# Designing a nanobody against CbiX

The target is cobalamin biosynthesis protein CbiX from a Deltaproteobacteria bacterium.

Target sequence: MTPATTSSPEDSPARSRRGLVILDHGARDDAANSQLAALADAIARQRPGWLVRHAHMELAEPDLDQAIDSLVRSGVSEIFVHLHFLGSGFHVRESIPELVDTARIRHPGIEIETSDPLGDDPLLADIVLARLDARTGRGENT

Starting nanobody, numbered sequentially along the chain: EVQLVESGGGVVQPGGSLRLSCVASRITVSKKLMAWYRQTPGNQRDWLATIDRKGKTYYADSVKGRFTVSRDNAKNTVYLQMNSLRPEDTALYYCRDMTTNYWGQGTLVTVSS

Predicted starting complex, target first:
């Protein structure tokens, strides 16, 4: 997921505005959608120099286009899309590349990169183990 | 590493035509969102045309009807056919892989009377 770093002639570190979109599938049930929004807010608090939005692939607003439009209106020229998906099913392999390409076509002046899905991240094992340790044996390592 | 090499730029009179080529290596152009941009000194790069993975094409209003993007998958090459050129089309023209954000070095087009 790390493309070769080829600077565009217009890229200057001092002039780049950067945005993050936290993207999931979306749900009709607002409880799941509220969890994503809360994650985006938590990340924004830890990275105050970034503009952070959540978005849903379908079934709920904001969708990806709406989130990207909001970032563009705020002066963002570089966008990173975090794929908040635990699996690499049909949506990750097929639907999301198409949605992201649609966003690139709508905003040809913006750089848009995507992550691997969250489920591919090696830190997930660490998260599971930390939860296990908190319940069963955390004091044994202290 | 990915390289995009533009060619076909030059000097042409108003109303003339040019065809730009963008030869890609280390990527397959038919699997990417490929686009053409241009830049005049002191300005941002302006988007001109895109060809998507299905071969559908998209154009900026300023060039619609005059420019045509196409590709040759066997040669791994993207083209920009530019017709009815005007002095305001004078610019450095860039090829871009929008999917993975690689840019070419640019080819200069000068339209002068």
């Amino acid at each position: 997921m790390t493309p070769a770093t080829t600077s565009s002639p217009e890229d200057s570190p001092a002039r780049s505005r950067r945005g993050l979109v936290i993207l999931d599938h979306g749900a009709r049930d607002d409880a799941a959608n509220s969890q994503l929004a809360a994650l985006a807010d938590a990340i924004a608090r830890q990275r105050p120099g970034w503009l952070v939005r959540h978005a849903h692939m379908e079934l709920a607003e904001p969708d990806l286009d709406q989130a990207i439009d909001s970032l563009v209106r705020s002066g963002v020229s570089e966008i990173f899309v975090h794929l908040h998906f635990l699996g690499s099913g049909f949506h990750v392999r097929e639907s999301i590349p198409e949605l992201v390409d649609t966003a690139r076509i709508r905003h040809p002046g913006i750089e848009i990169e995507t992550s691997d899905p969250l489920g591919d991240d090696p830190l997930l094992a660490d998260i599971v183990l930390a939860r296990l340790d908190a319940r069963t044996g955390r004091g044994e390592n202290t | 590493e990915v390289q995009l090499v533009e060619s076909g730029g030059g000097v042409v009179q108003p109303g003339g035509s040019l065809r730009l080529s963008c030869v890609a290596s280390r990527i397959t152009v038919s699997k990417k969102l490929m686009a053409w941009y241009r830049q005049t000194p002191g300005n941002q790069r302006d988007w001109l045309a895109t060809i998507d993975r299905k071969g559908k094409t998209y154009y900026a209003d300023s060039v619609k009807g005059r420019f045509t993007v196409s590709r040759d998958n066997a040669k791994n090459t993207v083209y920009l056919q530019m017709n009815s050129l005007r002095p305001e089309d004078t610019a450095l023209y860039y090829c871009r892989d929008m999917t993975t954000n690689y840019w070419g070095q640019g080819t200069l087009v000068t339209v002068s009377s």

All structures and binding outcomes here are computed, not measured.

## 1. L33N and T99Q

After L33N and T99Q, predicted affinity is far lower than that of the starting design, which remains the current lead. The binder's Leu33, in CDR1, packs against Asp101, Arg104 and Ile105 on a target helix, while its Thr99, in CDR3, makes a backbone hydrogen bond to Arg104. The variant has no reliable pose. Polar asparagine may suit that patch poorly, but either swap could be responsible.

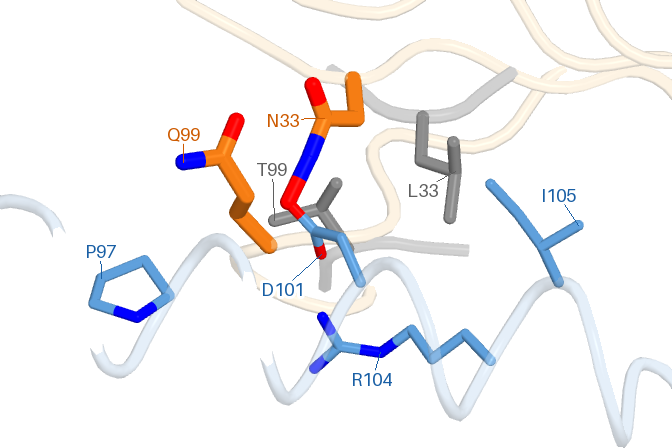
L33N and T99Q are shown with target Pro97, Asp101, Arg104 and Ile105, with old side chains in gray, new ones in orange and target residues in blue. Here and below, any dashes link polar atoms that lie close in one sampled model; a bond that most other predictions lack is treated as absent in the text.

## 2. T99W

When T99W is introduced into the current lead, predicted binding declines sharply. No dependable pose emerges. Tryptophan keeps the backbone atoms that bond to target Arg104, so its bulky rings may instead be displacing the loop.

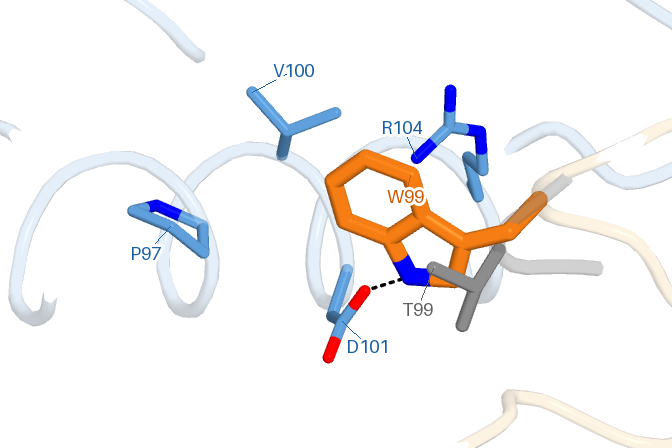
T99W is shown with target Pro97, Val100, Asp101 and Arg104.

## 3. T50L

The T50L variant's computed affinity sinks far below the current lead's. The binder's Thr50, in CDR2, only grazes target Ile105. Leucine might seem a natural hydrophobic partner, yet the variant cannot be placed with confidence, perhaps because the longer side chain lacks room.

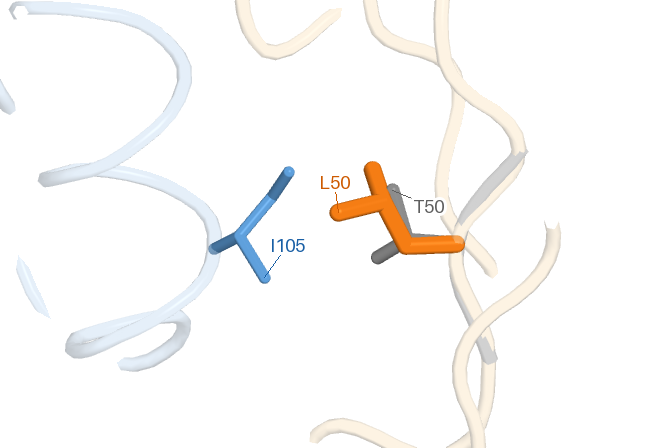
T50L is overlaid on the earlier pose beside target Ile105.

## 4. M98Y and N101R

Swap in M98Y and N101R, and the nanobody is predicted to be a much weaker binder. Its Met98 packs against target Arg104 and Pro108 and makes a backbone hydrogen bond to Arg104. Its Asn101, also in CDR3, rests against Glu111 on a target strand. Arginine could in principle pair with that glutamate, but no convincing pose forms, and the effects of the swaps cannot be separated.

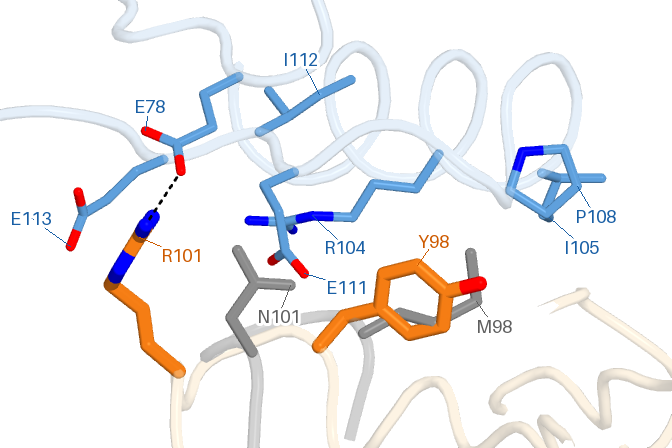
M98Y and N101R are shown with target residues including Arg104, Pro108 and Glu111.

## 5. M98F

After M98F, expected affinity is much lower. Phenylalanine preserves the hydrophobic character of the binder's Met98, yet the pose becomes uncertain. The site beside target Arg104 and Pro108 seems to need a flexible chain more than a rigid ring.

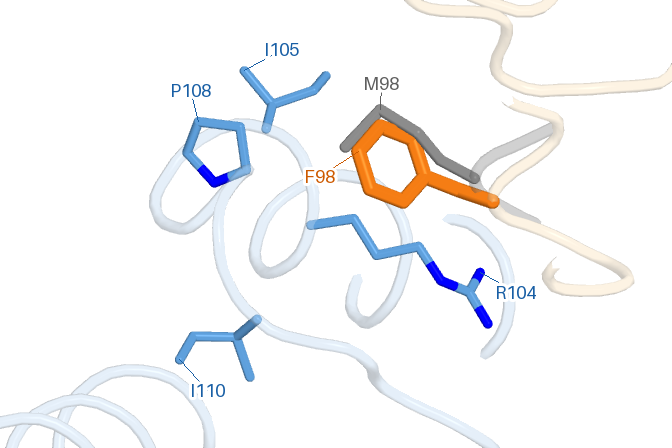
M98F is overlaid on the earlier pose with target Arg104, Ile105, Pro108 and Ile110.

## 6. T100I

With T100I in place, predicted binding improves, and this variant becomes the current lead. Neither threonine nor isoleucine at this CDR3 position touches the target consistently, so direct contacts do not explain the gain. The pose shifts, which suggests an indirect effect through the loop's shape.

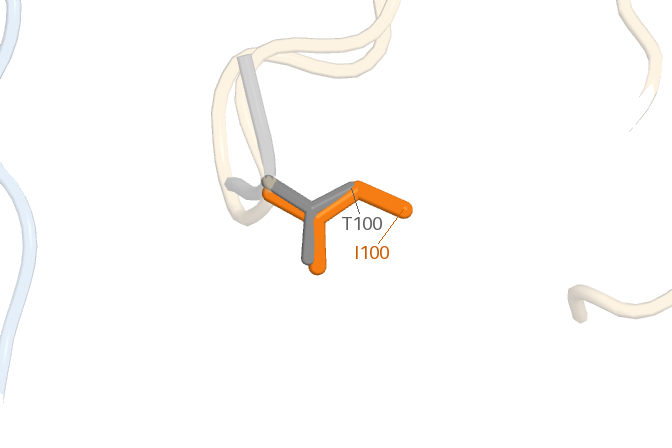
T100I is shown, with no target residue near enough to draw.

## 7. L33W and T99D

The modelled affinity of the L33W and T99D variant falls far below the current lead's. No reliable pose replaces the old contacts with the target helix. Tryptophan may be too large for the leucine's site, and aspartate may be repelled by target Asp101, though neither swap is tested alone.

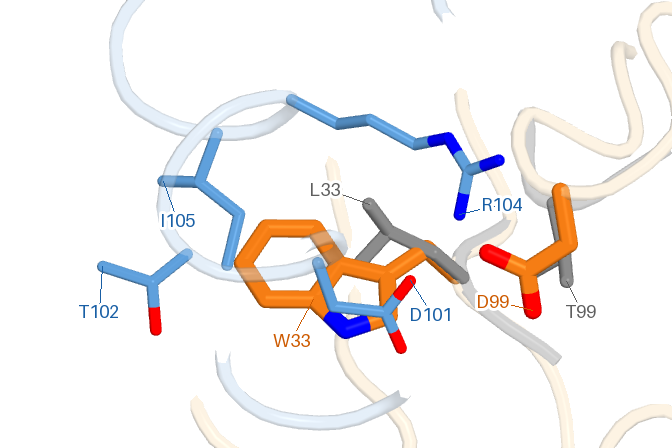
L33W and T99D are overlaid on the earlier pose with target Asp101, Thr102, Arg104 and Ile105.

## 8. L33S and T99I

Swap in L33S and T99I, and predicted binding ends up far weaker. The variant finds no settled placement. Serine removes most of the nonpolar surface that the binder's Leu33 lays against the target helix, while isoleucine keeps threonine's branching but drops its hydroxyl. This trial alone cannot apportion the loss.

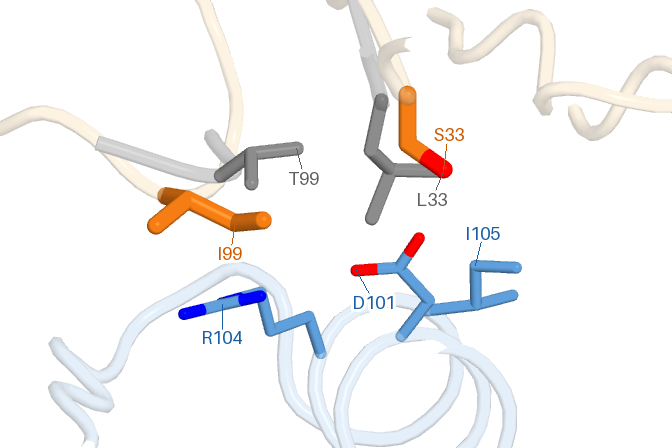
L33S and T99I are overlaid on the earlier pose with target Asp101, Arg104 and Ile105.

## 9. K54N

After K54N, computed affinity is far lower. The binder's Lys54, in CDR2, forms a salt bridge with target Glu98. Asparagine, shorter and uncharged, makes no lasting contact, so the lost charge pair is a likely cause.

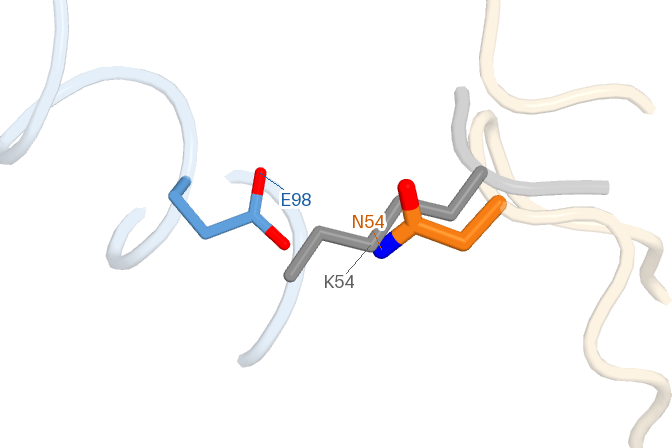
K54N is shown with target Glu98.

## 10. N101G

When N101G enters the current lead, predicted binding declines steeply. In the lead, the binder's Asn101 both packs against and hydrogen-bonds to target Glu111. Glycine offers no side chain and may loosen CDR3, and the variant has no trustworthy pose.

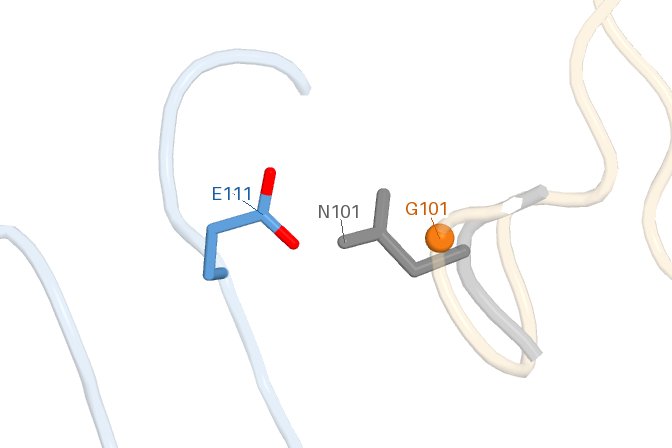
N101G is shown with target Glu111.

## 11. Y58R and N101S

The Y58R and N101S variant is expected to bind far more weakly than the current lead. The binder's Tyr58, in CDR2, packs against target Ile105, a nonpolar partner ill suited to arginine's charge. Serine may be too short to reproduce asparagine's contact with target Glu111. Either change could explain why no clear pose is found.

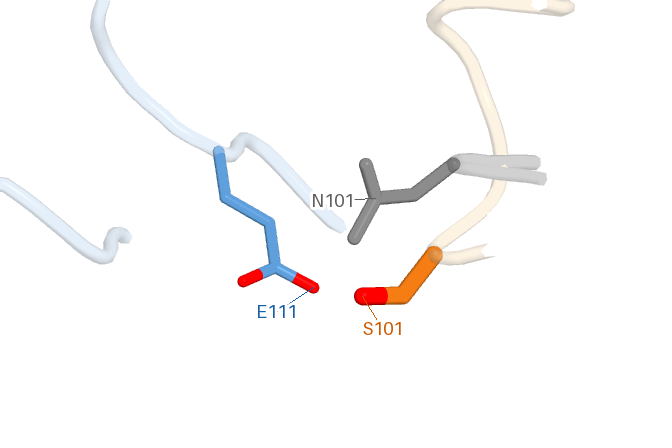
N101S is overlaid on the earlier pose beside target Glu111.

## 12. M98E

Swap in M98E, and the model predicts a much weaker binder. Glutamate could pair with target Arg104, but no dependable pose appears. Its charge probably sits poorly where methionine packs against target Pro108. Together with M98F, this suggests that the position needs both flexibility and nonpolar character.

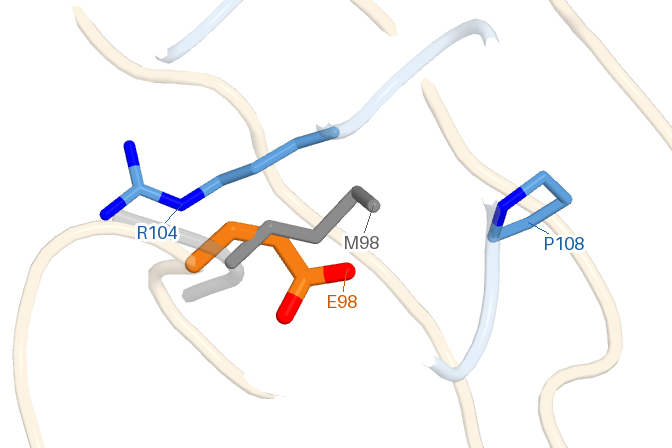
M98E is shown with target Arg104 and Pro108.

## 13. K54G

After K54G, predicted affinity is lower. Like asparagine, glycine gives up the salt bridge to target Glu98 and makes no steady contact in return. Both results point to the value of lysine's charge, although the contacts do not explain why glycine costs less.

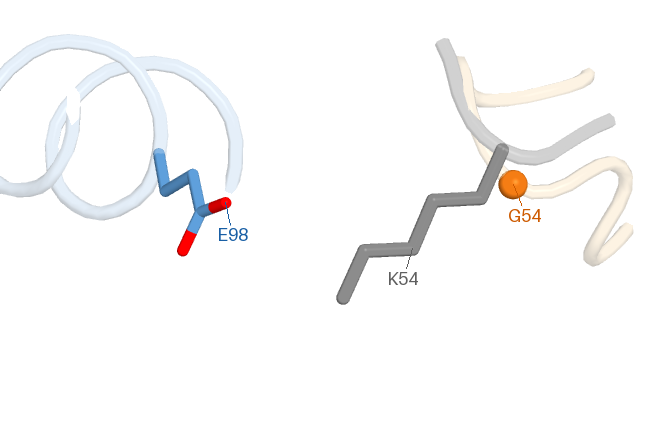
K54G is shown with target Glu98.

## 14. L33I and T99I

When L33I and T99I are introduced, computed binding improves, and the variant becomes the current lead. The binder's Ile33 packs against target Asp101 and Arg104 but no longer Ile105. Its Ile99 packs against Arg104, where threonine made a backbone hydrogen bond. As the pose shifts, the binder's Arg96 gains a hydrogen bond to the backbone of target Ile110, and its Asn101 loses the one to target Glu111.

Trial 8 also contains T99I and differs only in having serine at binder position 33. Isoleucine is therefore much preferred to serine there, probably for its nonpolar bulk. Which of the present swaps supplies the gain remains unresolved.

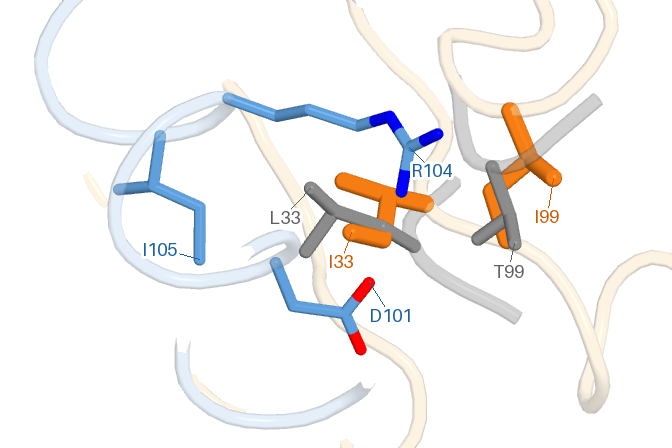
L33I and T99I are shown with target Asp101, Arg104 and Ile105.

## 15. Y58T

The Y58T variant's predicted affinity sinks far below the current lead's. Threonine makes no persistent contact where tyrosine packs against target Ile105. The ring probably supplies reach and surface that a small side chain cannot.

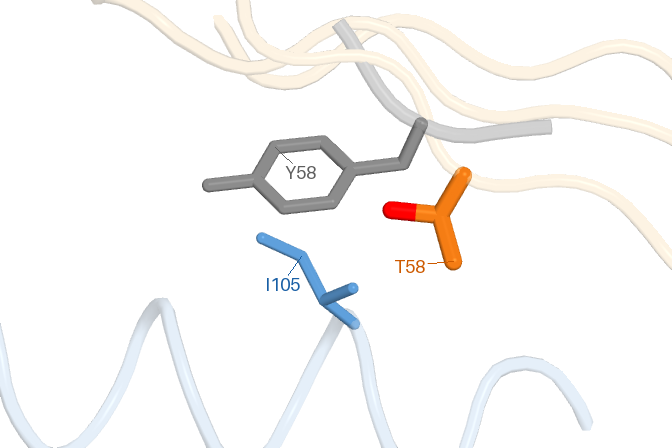
Y58T is shown with target Ile105.

## 16. R96K

Swap in R96K, and the nanobody is predicted to be a stronger binder, making it the current lead. Its Arg96, in CDR3, hydrogen-bonds to the backbone of target Pro108 and Ile110. Lysine instead forms a salt bridge with target Glu111. The pose shifts, and the binder's framework Trp103 also gains a hydrogen bond to Glu111. The charge is conserved, so the benefit seems to come from redirecting it toward an acidic partner.

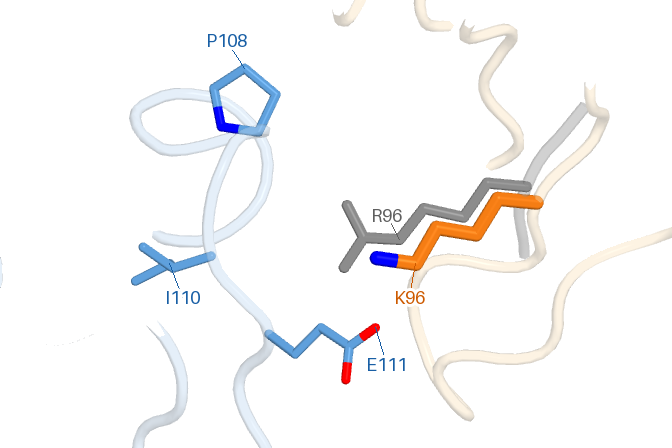
R96K is shown with target Pro108, Ile110 and Glu111.

## The final design and what the target favors

The best design carries L33I, R96K, T99I and T100I. It is predicted to bind far better than the start, with a confidently modelled interface.

Final sequence: EVQLVESGGGVVQPGGSLRLSCVASRITVSKKIMAWYRQTPGNQRDWLATIDRKGKTYYADSVKGRFTVSRDNAKNTVYLQMNSLRPEDTALYYCKDMIINYWGQGTLVTVSS

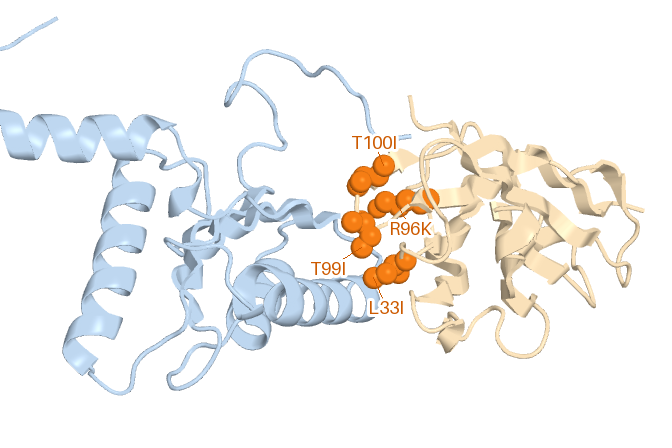
The final complex shows the target in pale blue, the binder in pale orange and the changed side chains as orange spheres.

Against the target helix bearing Asp101, Arg104 and Ile105, the predictions favor nonpolar binder side chains of fitting shape: Ile33 and Ile99, a flexible Met98 and the ring of Tyr58. The binder's framework holds the following loop, with Trp47 packing against target Pro108 and Tyr37 bonding to its backbone, though neither is varied here. Isoleucine is also favored at binder position 100, apparently indirectly.

The target's acidic residues call for positive or hydrogen-bonding partners. The binder's Arg53 pairs with target Asp101, while its Lys96, Asn101 and Trp103 gather around target Glu111, and that asparagine also bonds to the backbone of target Ile112. The binder's Lys54 appears worth keeping, although its salt bridge to target Glu98 is not among the final contacts.

In the binder, the predictions argue against rings or negative charge at position 98, tryptophan at 99, leucine at 50, serine at 33, and trimming the side chains at 54, 58 or 101.